# Interface variants of a minibinder against a bacterial DUF3833 protein

The starting design was a 63-residue minibinder with two helices followed by a long loop. It could not be placed reliably on its target, a bacterial DUF3833 domain-containing protein. All structures and outcomes described here are computed predictions that have not been verified by experiment.

Target sequence: MRVRSEQVSRVKSILKWLRFALLTAAMVACSLATAQTPVEFTPSAGFGGESTGLGTLKFVFRAPRAFQVTSHGAEQGDGTFRLDQTITFAGEPPQSRFWIMTRTAPHRYAATLSDAAGPVEATVSGSRLSLRYRVKGPVYMHQELVLSADGRTIDNVGVVRLLGVPIGRLQETITRKAPAVASDDPADPGR

Starting binder sequence: MTDEEKKERMEEIKAIKRAAAARGDDSPAVRAKLREWVELLEDFLGYDFLDNFFTGRPSRRRR

The two are predicted to dock like this:
Amino acid sequence: MRVRSEQVSRVKSILKWLRFALLTAAMVACSLATAQTPVEFTPSAGFGGESTGLGTLKFVFRAPRAFQVTSHGAEQGDGTFRLDQTITFAGEPPQSRFWIMTRTAPHRYAATLSDAAGPVEATVSGSRLSLRYRVKGPVYMHQELVLSADGRTIDNVGVVRLLGVPIGRLQETITRKAPAVASDDPADPGR
Amino acid sequence: MTDEEKKERMEEIKAIKRAAAARGDDSPAVRAKLREWVELLEDFLGYDFLDNFFTGRPSRRRR
């Protein structure tokens, strides 16, 4: 009799804590989804206008290499988006490249990169843009770019693979020079 | 080491690295395997991937 009462009490207590744990997990999941969902990473939302990136490229057995990227992105009027970039590694001359992106479905883009050896796979999931492409020879790049909730920064993390083996990491923070009212206001030069 | 032995060793190391990456293992032992693999592959192909990935200095490869 006393054992039955204890078993029922333990079951009710377990169910109460299980519901609490589920509510806690849902609140955390909702917070993460909300942080990533409010802004979709379209080419214009992420790269429209001017931006500056600062980052490092770290290959195995090599010192990290700092780099800067300046970028200009715009819709072209024919349904394509063009992104022009100038990349400067410390102690090296600047290099230019450009992207062409065309929306082919709600969350997919056909993309090319002028210095890539083939097409770019571009997929959007909320505020995240995933890029996969062959750089040259057996070297592949996979980048994950996350647009901030205010649309002013992008965190870019890349993995360089040689014949499928990770040999390097790219880390870059991109800050948009986003004028509030169609102006070239440099009030926030670090973004 | 013969070319076939190099290829077999590179495939073995590639499998070890893939399994280590799946479990997040970046220990010194795993890094040593990666070093061996990169050295074998650069030697086998005669191509310096690490120094030429983003460089604007193609002429350095000729030296």

Each variant was made from, and compared with, the best design at that point, termed the parent.

## Helix 1 and the loop backbone

Against the parent, Lys17Ile was predicted to win on binding by a wide margin, and it was carried forward. The binder now took a defined position, with Ile17 in helix 1 resting against target Leu163 and Val165. These aliphatic side chains probably suited a branched hydrocarbon better than a charged lysine.

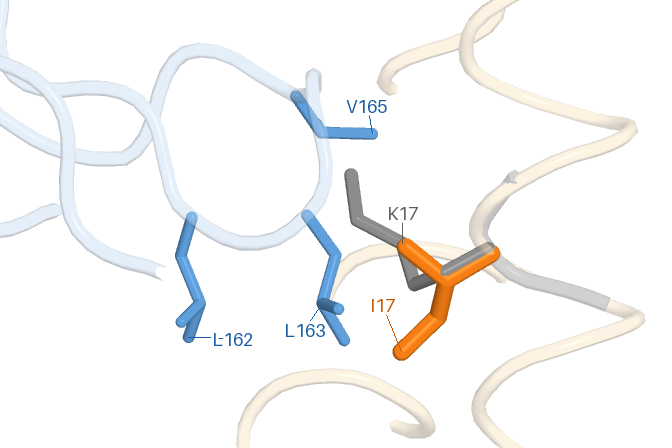
Lys17Ile is shown with target Leu162, Leu163 and Val165, the old binder overlaid on the new pose (old side chain gray, new orange, target residues blue). Dashes in these pictures mark polar contacts in a single prediction; a bond that most other predictions lack is treated as absent in the text.

In the model, the Ile17Asp variant seemed to bind far less strongly than the parent. Where isoleucine had met target Leu163 and Val165, aspartate left the binder without a reliable placement. The cost of burying a carboxylate against nonpolar residues was a plausible cause.

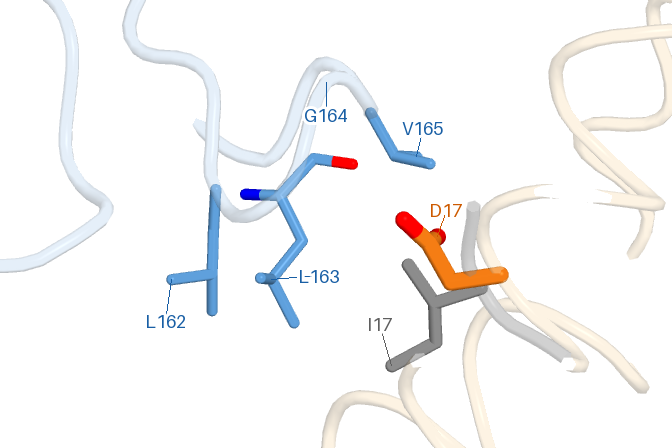
Ile17Asp is overlaid on the parent's pose beside target Leu162, Leu163, Gly164 and Val165.

Relative to the parent, Asp51Thr was predicted to bind about the same, and it was not kept. Both residues at this loop position made a backbone hydrogen bond to target Arg65. A main-chain interaction can survive a change of side chain, which may explain the tolerance.

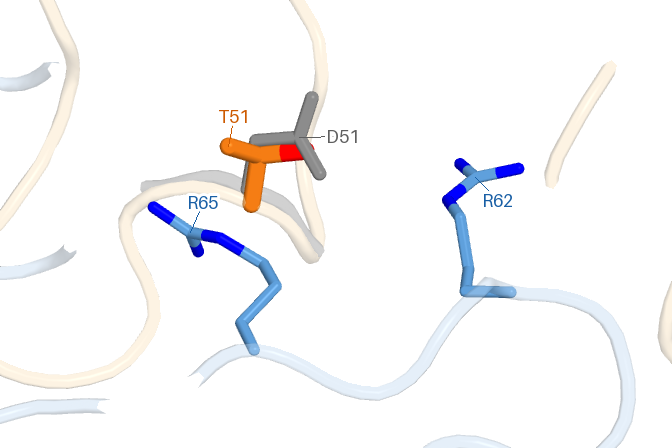
Asp51Thr is shown with target Arg62 and Arg65.

Per the model, Ile17Phe probably lowered affinity sharply. The helix 1 contacts with target Leu163 and Val165 gave way to an uncertain binding position. Hydrophobicity alone therefore appeared insufficient, perhaps because the aromatic ring was too bulky for a space that accepted isoleucine.

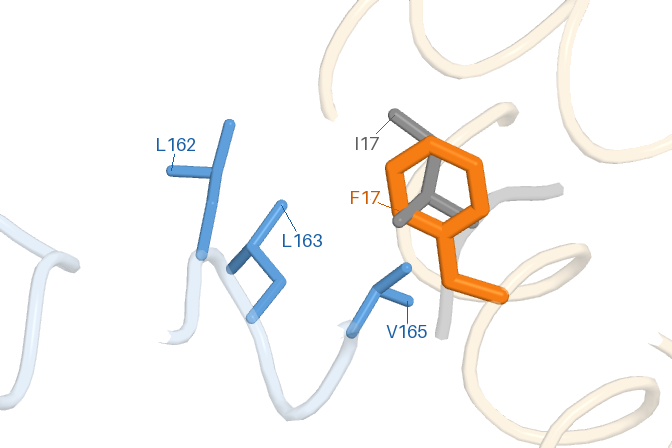
Ile17Phe is shown with target Leu162, Leu163 and Val165.

## The face of helix 2

Trp37Leu was a large predicted improvement on the parent and was carried forward. Tryptophan had lain against target Pro138, Leu162 and Leu163, whereas leucine met Leu162 and Val165, and the binder shifted. Binder Leu34 moved from target Leu162 to Val60, and binder Leu41 gained target Pro138 and Val139. Binder Ile17 and Ala21 lost target Leu163 and Gly164, respectively. The smaller side chain may have let helix 2 settle more favorably along the nonpolar surface.

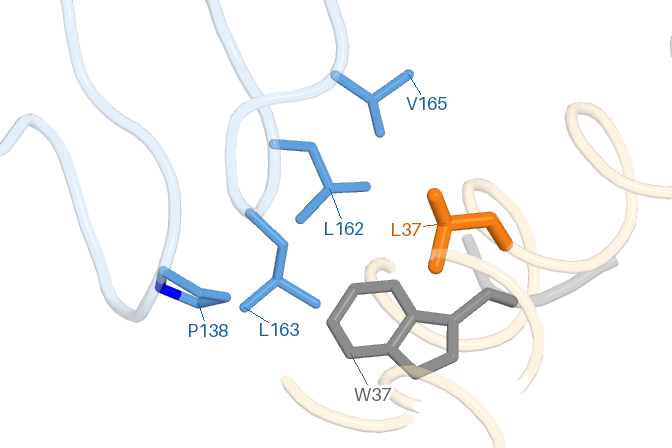
Trp37Leu is shown with target Pro138, Leu162, Leu163 and Val165.

Against the new parent, Leu34Phe was expected to lose heavily on binding. Leucine had contacted Val60 and Phe61 in a target loop; phenylalanine kept Phe61 but exchanged Val60 for Val165. The larger, flatter side chain probably fitted this loop less well, despite having an aromatic partner.

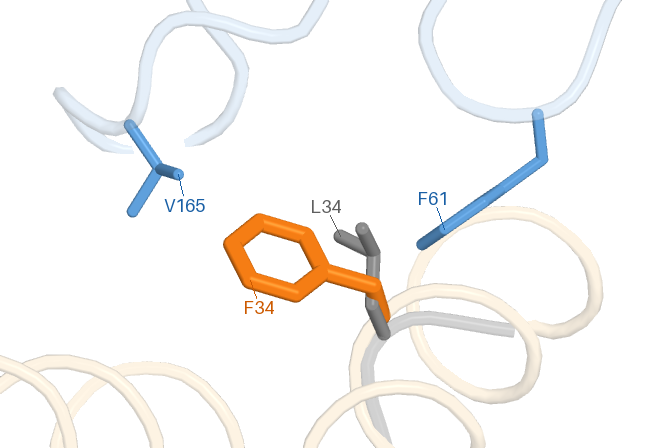
Leu34Phe is shown with target Phe61 and Val165, the parent overlaid on the new pose.

## The distal loop and the middle of helix 1

The Arg57Ser variant seemed, in the model, to bind about as strongly as the parent and was not kept. Neither residue at this loop position contacted the target consistently, suggesting that the positive charge contributed little.

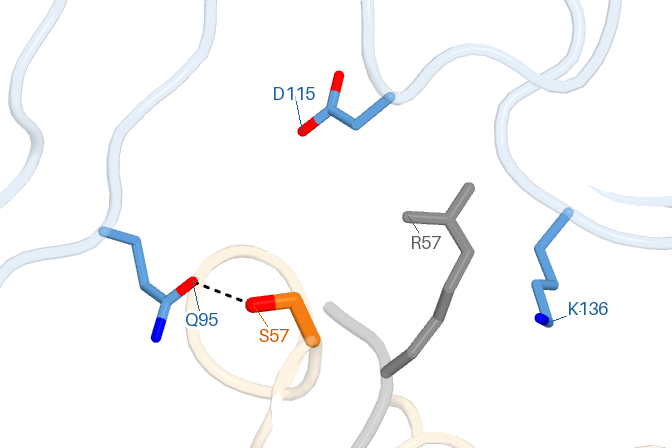
Arg57Ser is shown with target Gln95, Asp115 and Lys136.

Relative to the parent, Lys14Ala was predicted to bind better, and it was carried forward. Alanine preserved the contact with target Leu163, while binder Glu11 gained target Leu163 and binder Arg18 gained target Gly164. Removing a long, charged side chain may have let the neighboring helical turns approach this target loop.

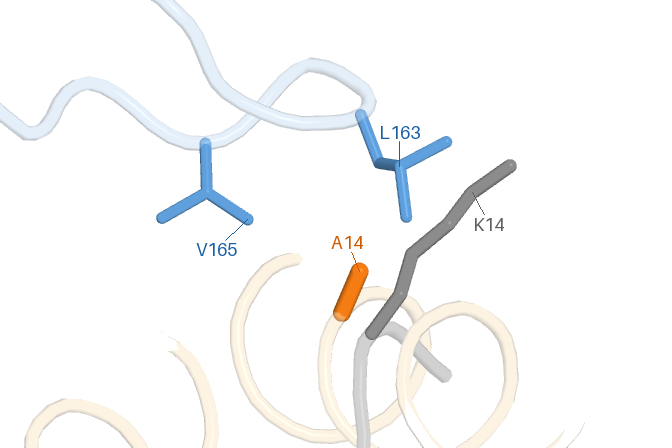
Lys14Ala is shown with target Leu163 and Val165.

## Aromatic residues in the loop and helix 2

Per the model, Phe49Leu probably left affinity unchanged, and it was not adopted. In the loop, phenylalanine had touched target Val135 and Val139, while leucine reached only Val139. Binder Val38 gained target Phe61, binder Phe44 gained target Pro138, and binder Asp48 formed a salt bridge with target Arg62, although binder Tyr47 lost target Lys136. These changes may have offset one another.

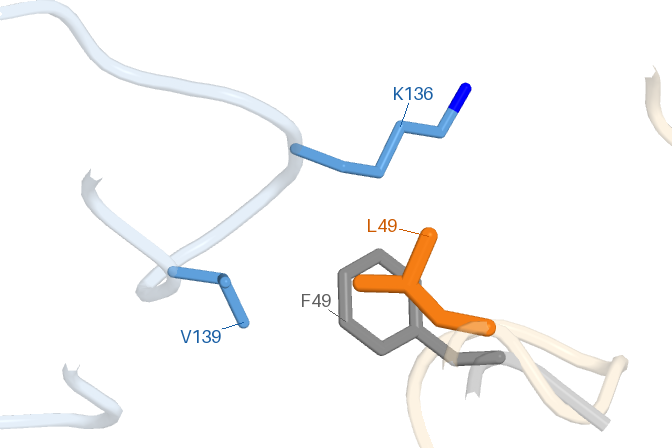
Phe49Leu is shown with target Lys136 and Val139, the parent overlaid on the new pose.

Phe54Met brought essentially no predicted change from the parent and was not kept. This loop residue retained target Ile87 and Phe89 but gave up Arg97 and Leu170. Binder Phe44 and Phe49 gained target Pro138 and Phe59, respectively, and binder Thr55 moved from target Gln95 to Phe89. Flexible, nonpolar methionine appeared to be an adequate substitute once its surroundings adjusted.

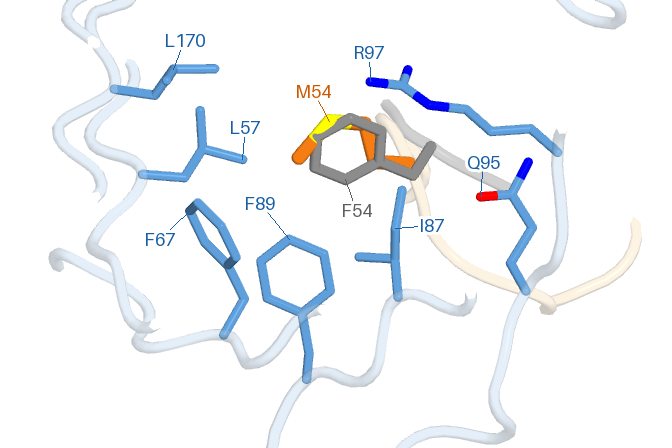
Phe54Met is shown with target residues including Ile87, Phe89, Arg97 and Leu170.

Against the parent, Phe44Thr likely tied on modelled binding, so phenylalanine stayed. The ring had only grazed target Pro138 from helix 2, and threonine made no persistent contact. There was apparently little interaction to lose.

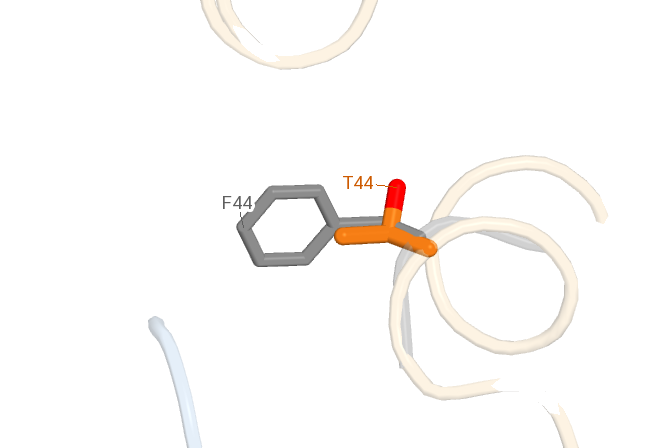
Phe44Thr is shown with the parent overlaid on the new pose and no target residue near enough to draw.

## Helical positions near target Leu163 and Lys136

In the model, the Met10Trp variant seemed to bind far less strongly than the parent. Methionine in helix 1 had only brushed target Leu163, whereas tryptophan pressed against Pro138 and Leu163, and binder Asp51 gained packing against target Arg62. These added contacts did not explain the loss, although the bulky indole may have been hard to accommodate.

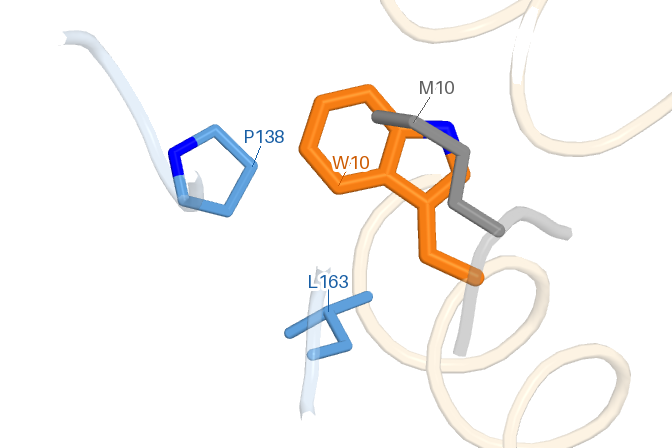
Met10Trp is shown with target Pro138 and Leu163.

Relative to the parent, Leu45Asn was predicted to bind worse. Leucine in helix 2 had rested on target Lys136, which asparagine scarcely reached. Binder Leu41, Phe49 and Phe54 lost target Pro138, Val135 and Ile87, respectively, while binder Met10 and Val38 gained target Leu162 and Phe61. Much of a lysine side chain is hydrocarbon, and leucine probably matched that surface better than a polar amide did.

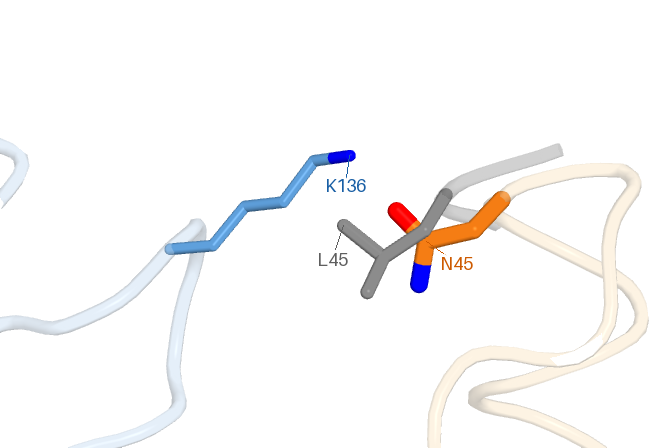
Leu45Asn is shown with target Lys136.

Per the model, Met10Gly probably did not alter affinity, and it was not adopted. Glycine, like methionine, made only marginal contact with target Leu163. Together with the tryptophan variant, this suggested that position 10 tolerated losing its side chain much better than gaining bulk.

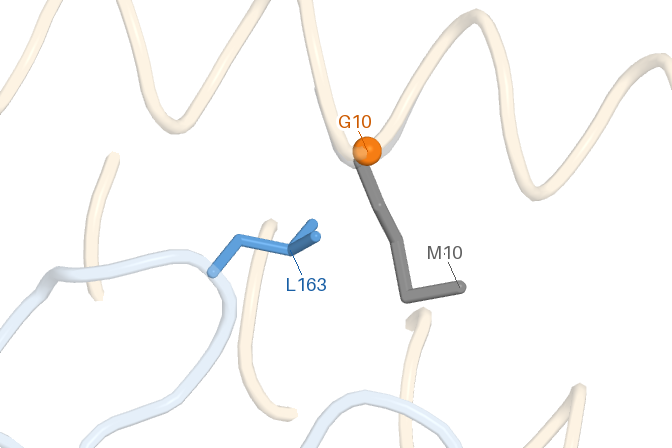
Met10Gly is shown with target Leu163.

Glu11Ile amounted to no appreciable change from the parent in computed binding and was not kept. Both side chains lay against target Leu163 from helix 1. The methylene groups of glutamate may already have supplied the packing available there.

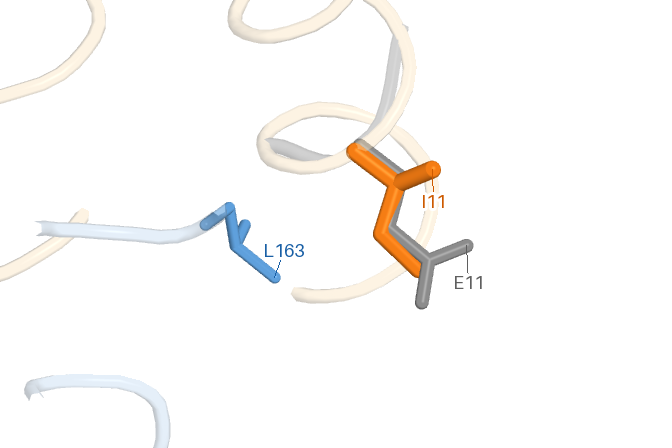
Glu11Ile is shown with target Leu163, the parent overlaid on the new pose.

## The interface as a whole

The best design combined Lys14Ala, Lys17Ile and Trp37Leu. It was predicted to bind far better than the starting design, and its interface was modelled with confidence.

Final binder sequence: MTDEEKKERMEEIAAIIRAAAARGDDSPAVRAKLRELVELLEDFLGYDFLDNFFTGRPSRRRR

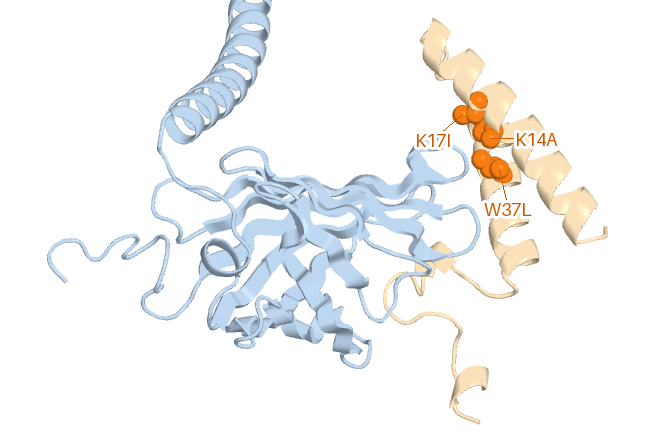
The final complex is shown with the target pale blue, the binder pale orange and the side chains that differ from the start as orange spheres.

The predictions favored compact aliphatic side chains against a largely nonpolar target surface. In helix 1, binder Ala14 met target Leu163 and binder Ile17 met target Val165, while binder Arg18 hydrogen-bonded to the target backbone at Leu163. In helix 2, leucine was preferred to the alternative tried at position 34 (on target Val60 and Phe61), position 37 (on target Leu162 and Val165) and position 45 (on target Lys136). Binder Leu41, which was not varied, covered target Pro138, Val139 and Leu162.

The binder loop extended this nonpolar face through Phe49, Leu50, Phe53 and Phe54. Leucine served about equally well at position 49, as did methionine at 54; positions 50 and 53 were untested. Binder Asp51 added a salt bridge to target Arg62 and a backbone hydrogen bond to target Arg65, although threonine had been tolerated there in an earlier parent.

Overall, the predictions favored fit over added bulk. They argued against charge or an aromatic ring at binder position 17, lysine at 14, large aromatic residues at 10, 34 and 37, and a polar amide at 45.